The target is a bacterial CoA-binding protein.

Target sequence: MKMNPEAYGKIAVIGVSGDASKYGHRIFRELLNAGYPVNGVNPKGGFVLGRHIYKNLEDLEPRPDLVITVIPPEATEKIVEQCNKLGIKTIWMQPGSESPKAEKKALEYGIRAVTACFMVKEGLW

Starting nanobody, numbered sequentially along the chain: EVQLVESGGGLVQAGGSLRLSCVASGIDVSKYEMAWYRQPPGNERDWVATIYRGTTYYADSVKGRFTVSRDNAKNTLYLQMNSLEPEDTATYYCWDDYSEIWGQGTLVTVSS

The two are predicted to dock like this:
Amino acid sequence: MKMNPEAYGKIAVIGVSGDASKYGHRIFRELLNAGYPVNGVNPKGGFVLGRHIYKNLEDLEPRPDLVITVIPPEATEKIVEQCNKLGIKTIWMQPGSESPKAEKKALEYGIRAVTACFMVKEGLW
Amino acid sequence: EVQLVESGGGLVQAGGSLRLSCVASGIDVSKYEMAWYRQPPGNERDWVATIYRGTTYYADSVKGRFTVSRDNAKNTLYLQMNSLEPEDTATYYCWDDYSEIWGQGTLVTVSS
């Protein structure tokens, strides 16, 4: 069955590192391999799997339509604030990245917050 | 509307050189992440080289032999390919991160 990788628009994965054993790296790799239009974000920057890793979410152009967090819950709270500022309306919090405080803020801002594994939902795992 | 047009492919003997061009319209090649990919016959598309602002990156298989560059005045991305090997035979594609589109590709055939 062919997935429709463009169905979500442009995706930003927050928490992509060069360490291939890390969850964020694996997610980024699998999305790239499946043809999803995706960028990686990490405050440390870098270069992963042929792609530049952006230091800040606001550096992405065009603005992403979907943000996937693979970061600690307290950092997810900051990402929700950035999504509100940038007009991003959907955030997926991977297992280990979810925060009840972030979910509450997302609701207040009118941002759709999903607490689930995107990869399982898309049938990639 | 973004368009990317690759050219410069052809038949070359091993050890030879080619320069590929990717002429862009609808975007500024100096502003966005851009890349070259290649698809060997019967195989998946592989990453070759990336340029983002002043920084370039290369796949291990081409490092030291290939150079990515751009001419901002012509809005054109280049791939200089030296010391070509039969394993470099592929259709080469230009790609840009802003629009996520691919060019039509240009075929490079390296003979022994």

All structures and effects on binding described here come from computation, and none has been measured.

Problem: How does the starting nanobody respond to T50V in CDR2 together with D97N in CDR3?

Solution: The mutant ranks far better and becomes the working design. V50 still rests against target F47 but lacks the threonine's hydrogen bond to the backbone of target G50. N97 keeps the hydrogen bonds to target K10, N39 and Y54, and trades salt bridges with K10 and R51 for a hydrogen bond to R51. A neutral amide appears to suit this polar site, though either mutation could supply the gain.

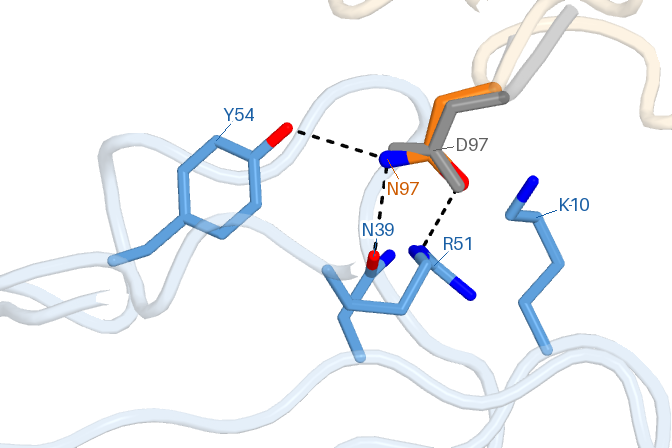
D97N is shown with the old side chain gray, the new one orange, and target K10, N39, R51 and Y54 blue. Each close-up shows one of several predicted models, with close polar atoms joined by dashes; the text follows the consensus of the predictions, so the two can differ.

Problem: What follows from Y57M in CDR2 and N97L in CDR3?

Solution: A much weaker binder is expected, and no reliable complex is predicted. In the working design, Y57 lies against target F47 and hydrogen-bonds to target H52, while the N97 amide bonds to target N39, R51 and Y54. Nonpolar replacements probably leave these partners unsatisfied.

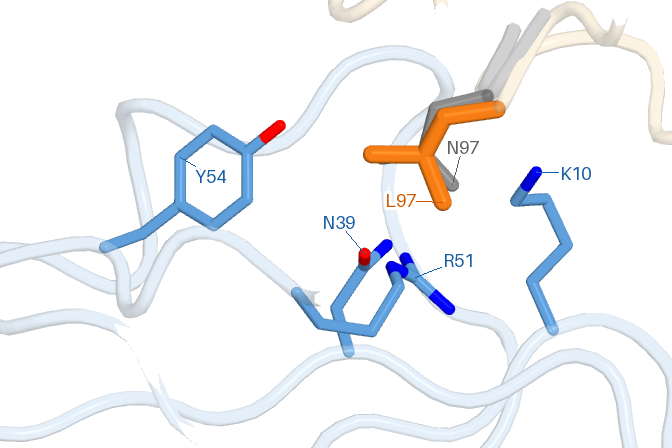
N97L is overlaid on the earlier pose beside target K10, N39, R51 and Y54.

Problem: Where does a mutant with D28T in CDR1 and Y98R and E100Q in CDR3 rank?

Solution: It ranks better, and all three mutations are carried forward. Position 28 has no stable contact before or after. R98 stays against target E61, but the tyrosine's contact with target P62 is gone. Q100 still touches target P37. Target K10 loses its salt bridge to position 100 and its hydrogen bonds to the binder backbone at 97 and 98. These losses do not explain the gain, though a more positive loop may suit the acidic E61.

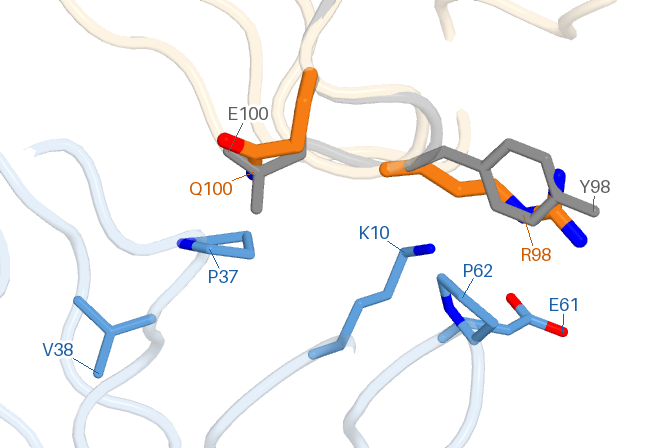
Y98R and E100Q appear with target K10, P37, E61 and P62.

Problem: What happens with V50T in CDR2 and R98K in CDR3?

Solution: This pair ranks worse and is dropped. T50 regains the hydrogen bond to the backbone of target G50, and binder Q100 gains one to the backbone of target V38. However, K98 only grazes target P62, whereas arginine lay against target E61. The added bonds may not repay that loss, or the cost of stripping water from a hydroxyl beside target F47.

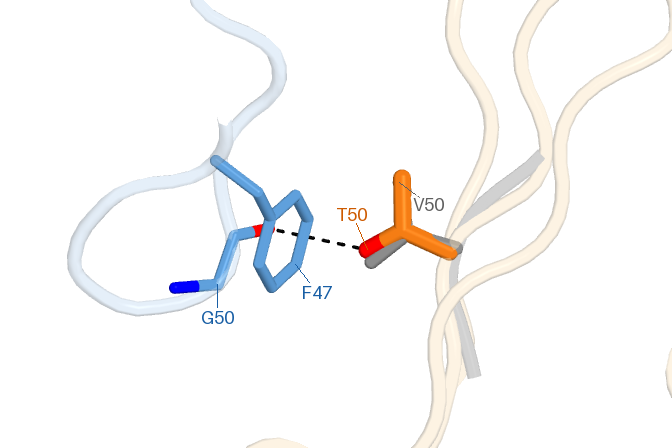
V50T is shown next to target F47 and G50.

Problem: How do E33D in CDR1, Y57K in CDR2 and W95Y in CDR3 fare together?

Solution: They rank far worse, with no dependable pose, so the working design stands. Binder E33 forms a salt bridge with target R51 and hydrogen-bonds to target Y54 and the H52 backbone, which a shorter aspartate may not reach. The other mutations shrink the ring lying against R51 and remove an aromatic neighbour of target F47.

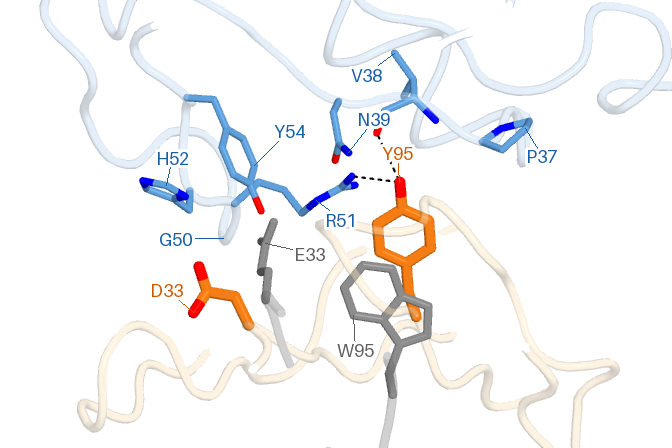
E33D and W95Y are drawn with target residues including R51, H52 and Y54.

Problem: What is the effect of Y32S in CDR1 with R98T in CDR3?

Solution: The mutant is expected to be a far weaker binder and is set aside. Binder Y32 and R98 both lean on target E61. Shortening both may uncover that edge of the interface, but the new pose is too uncertain to confirm this.

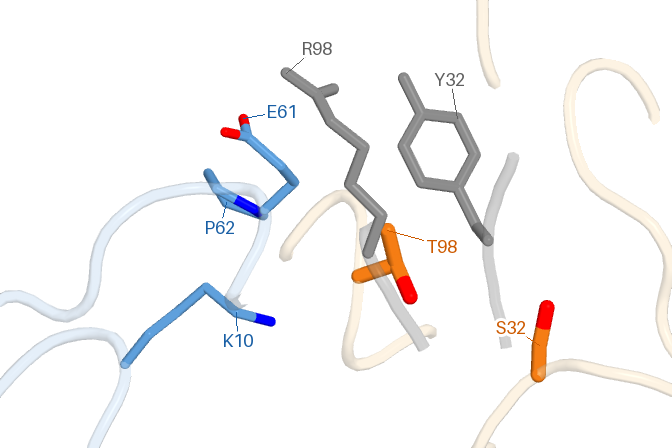
R98T and Y32S appear with target K10, E61 and P62.

Problem: Suppose CDR3 takes N97D and R98N. How does the ranking move?

Solution: It becomes far worse, and neither mutation is kept. The old side chains hydrogen-bond to target N39, R51 and Y54 and touch target E61, respectively, while the new ones cannot be placed reliably. Aspartate fits at 97 in the starting design, so the trouble may lie with N98 or with the loop's combined shift toward negative charge.

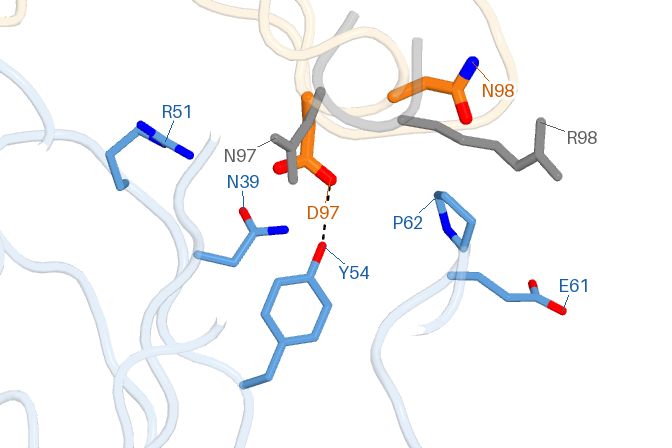
N97D and R98N are shown among target N39, R51, Y54, E61 and P62.

Problem: What if V50T, R98Y and Q100E restore the starting residues at these positions?

Solution: Weaker binding is predicted, and the working design is unchanged. T50 bonds to the backbone of target G50 but loses contact with target F47. Y98 covers target E61 and P62, and target K10 recovers its salt bridge to E100 and its hydrogen bond to the N97 backbone. Extra polar contacts again bring no improvement. Both mutants carrying V50T rank worse, which suggests a preference for valine without isolating it.

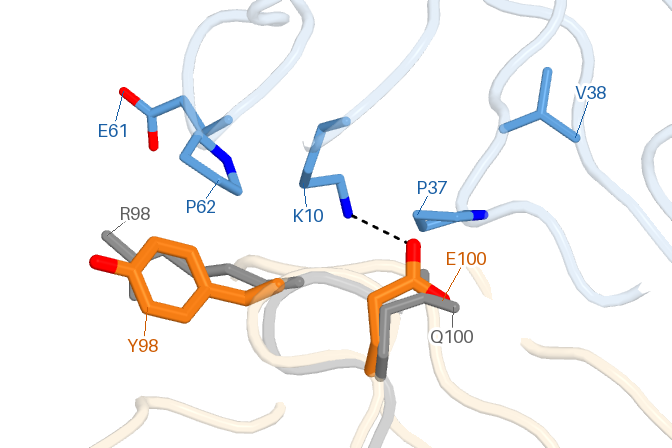
R98Y and Q100E are drawn beside target K10, P37, E61 and P62.

Problem: How does Y32N in CDR1 combine with Y57H in CDR2?

Solution: The combination ranks far worse and is discarded, with no trustworthy pose. Binder Y32 touches target E61, and Y57 spans target F47 and H52. Histidine is also aromatic and can hydrogen-bond, but may be too short to do both jobs here. The asparagine's share in the result is unknown.

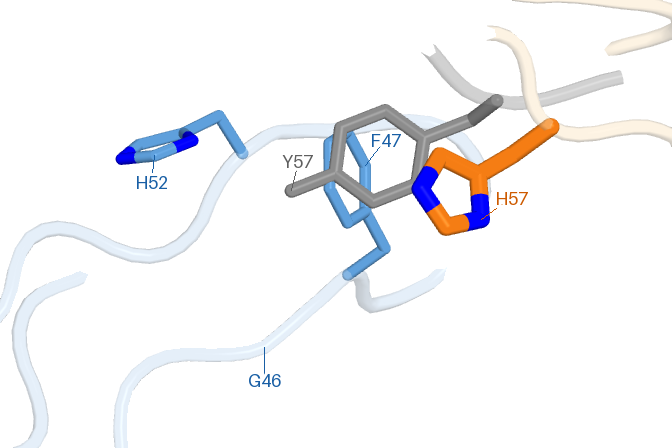
Y57H appears with target G46, F47 and H52.

Problem: What do E33F, Y57F and R98H, one in each CDR, do to the design?

Solution: Predicted binding is much weaker, so none is adopted. The complex is uncertain, but phenylalanine at 33 cannot reproduce the glutamate's salt bridge to target R51 or its hydrogen bonds to target H52 and Y54. F57 also lacks the hydroxyl for bonding to H52, and H98 offers target E61 a shorter, mostly neutral partner.

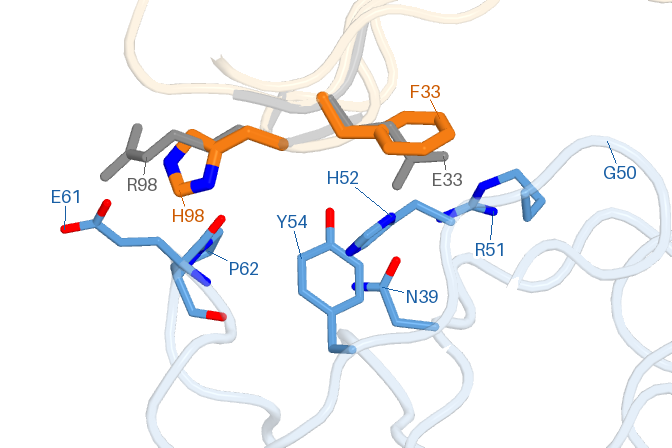
E33F and R98H are overlaid on the earlier pose near target R51, H52, Y54 and E61.

Problem: How does a mutant with Y32E in CDR1 and Y52D in CDR2 compare?

Solution: It ranks far worse than the working design, which is retained. No reliable pose emerges. The binder gives up the ring that lies against target H52 and Y54, and puts an acid where Y32 met target E61. Lost packing and repulsion from target D59 and E61 are both plausible causes.

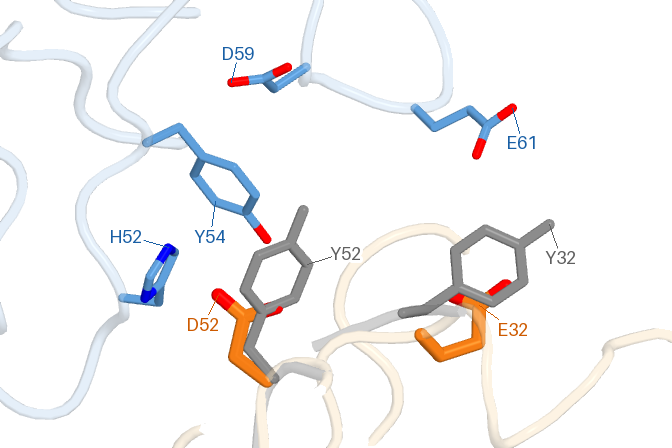
Y52D and Y32E are laid onto the earlier pose with target H52, Y54, D59 and E61.

Problem: What is predicted for Y32D in CDR1 with R98D in CDR3?

Solution: This is expected to be a far weaker binder, and it is not kept. Both old side chains touch target E61, so the aspartates would probably face a like charge. That remains an inference, because the mutant has no well-defined placement on the target.

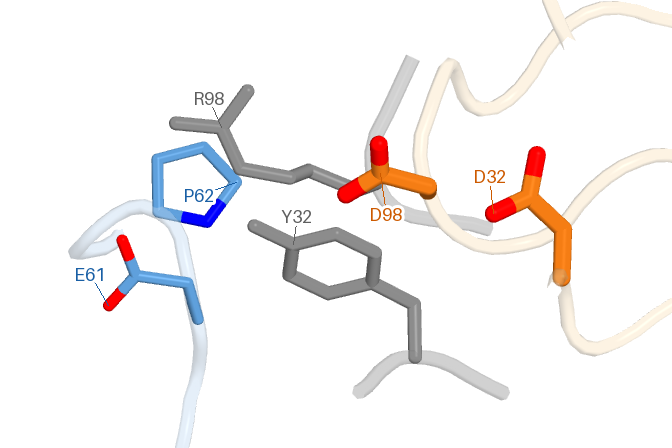
R98D and Y32D are shown with target E61 and P62.

Problem: Where do Y57R in CDR2 and N97V and R98Q in CDR3 leave the design?

Solution: The mutant ranks far worse and is rejected, its contacts unresolved. Valine cannot make the side-chain hydrogen bonds that N97 offers target N39, R51 and Y54. Removing the ring beside target F47 and the positive charge beside target E61 may add to the cost.

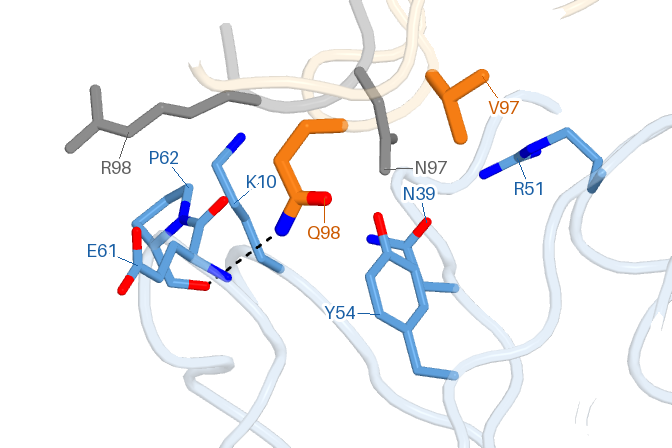
N97V and R98Q appear among target K10, N39, R51, Y54, E61 and P62.

Problem: What comes of Y32G in CDR1 with G54D and T55S in CDR2?

Solution: A stronger binder is expected, and this mutant becomes the working design. G32 gives up the tyrosine's contact with target E61, and binder positions 54 and 55 make no lasting contact before or after, so the contacts do not account for the gain. Y32 is evidently dispensable in this setting. Earlier losses involving it may therefore reflect the particular replacements or the accompanying mutations.

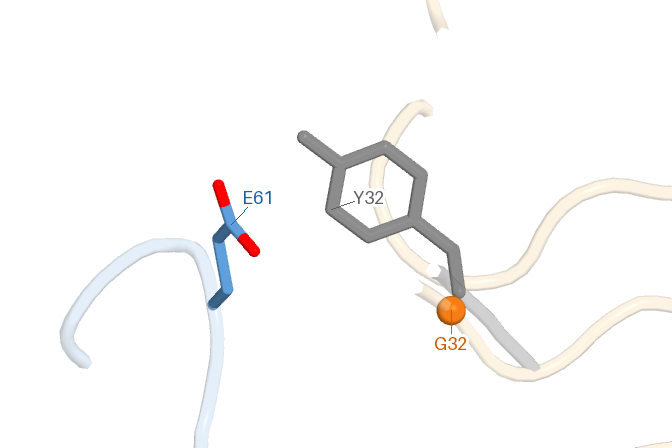
Y32G is drawn with target E61.

Problem: How do Y52W and Y57L in CDR2 perform alongside R98P in CDR3?

Solution: They rank far worse and are not carried forward. W52 still lies against target H52 and Y54. L57 touches target F47 and G50 but loses the hydrogen bond to H52. The backbone of R98 bonds to target K10 in the working design, whereas P98 only brushes that region. Binder E33 and N97 both lose their bonds to target Y54, and target F47 gains contact with binder S55 while losing binder W47. The new packing seems not to offset a disturbed polar network.

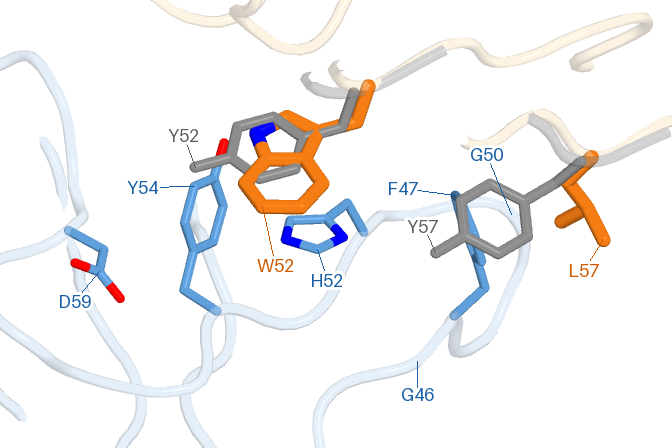
Y52W and Y57L are shown with target F47, G50, H52 and Y54.

Problem: What results from Y52F and R53K in CDR2 with R98P in CDR3?

Solution: The mutant is expected to bind far more weakly, so the working design stays. F52 preserves the contacts with target H52 and Y54, and position 53 has no steady partner either way. P98 again lacks the backbone bond to target K10. Binder E33 loses its packing against target R51 and its bond to Y54, and binder Y57 its bond to H52. Both proline mutants rank far worse, suggesting that this rigid residue distorts CDR3, although it is never tested alone.

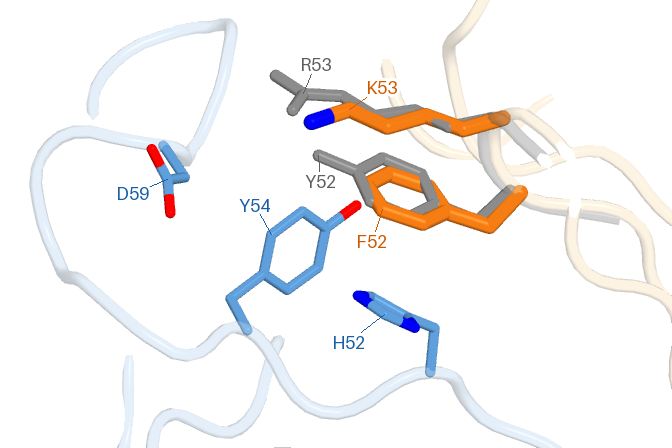
Y52F and R53K appear with target H52, Y54 and D59.

The best design overall carries D28T, Y32G, T50V, G54D, T55S, D97N, Y98R and E100Q, and ranks far better than the start, with a confidently predicted interface.

Final sequence: EVQLVESGGGLVQAGGSLRLSCVASGITVSKGEMAWYRQPPGNERDWVAVIYRDSTYYADSVKGRFTVSRDNAKNTLYLQMNSLEPEDTATYYCWDNRSQIWGQGTLVTVSS

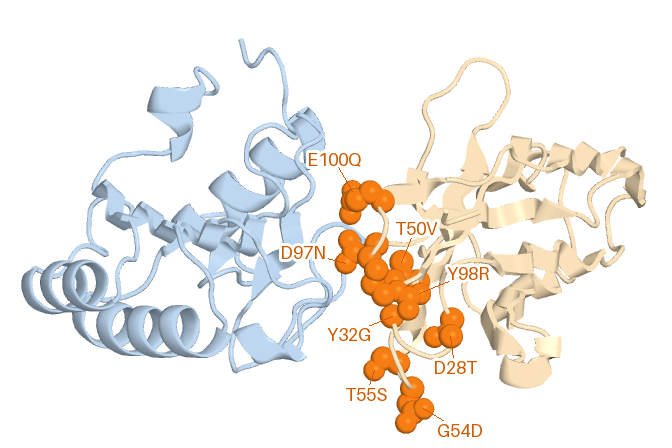
The final complex shows the target in pale blue, the binder in pale orange, and side chains that differ from the start as orange spheres.

Against this target, the predictions favor a polar network flanked by hydrophobic packing. Glutamate at binder position 33 pairs with target R51 and bonds to target H52 and Y54, while asparagine at 97 links target N39, R51 and Y54. Binder W47, V50 and Y57 gather around target F47, with Y57 also bonding to H52. Aromatic rings at binder 52 and 95 cover target H52 and Y54, and R51, respectively. At the edge, the favored combination is arginine at 98, its backbone bonded to target K10, and glutamine at 100 against target P37.

The predictions disfavor mutants that replace binder E33 or Y57, put a nonpolar side chain at 97 or proline at 98, or bring acids near target E61. Adding hydrogen bonds or salt bridges does not by itself ensure a better ranking. Because every mutant combines several mutations, each preference at a single position remains an inference.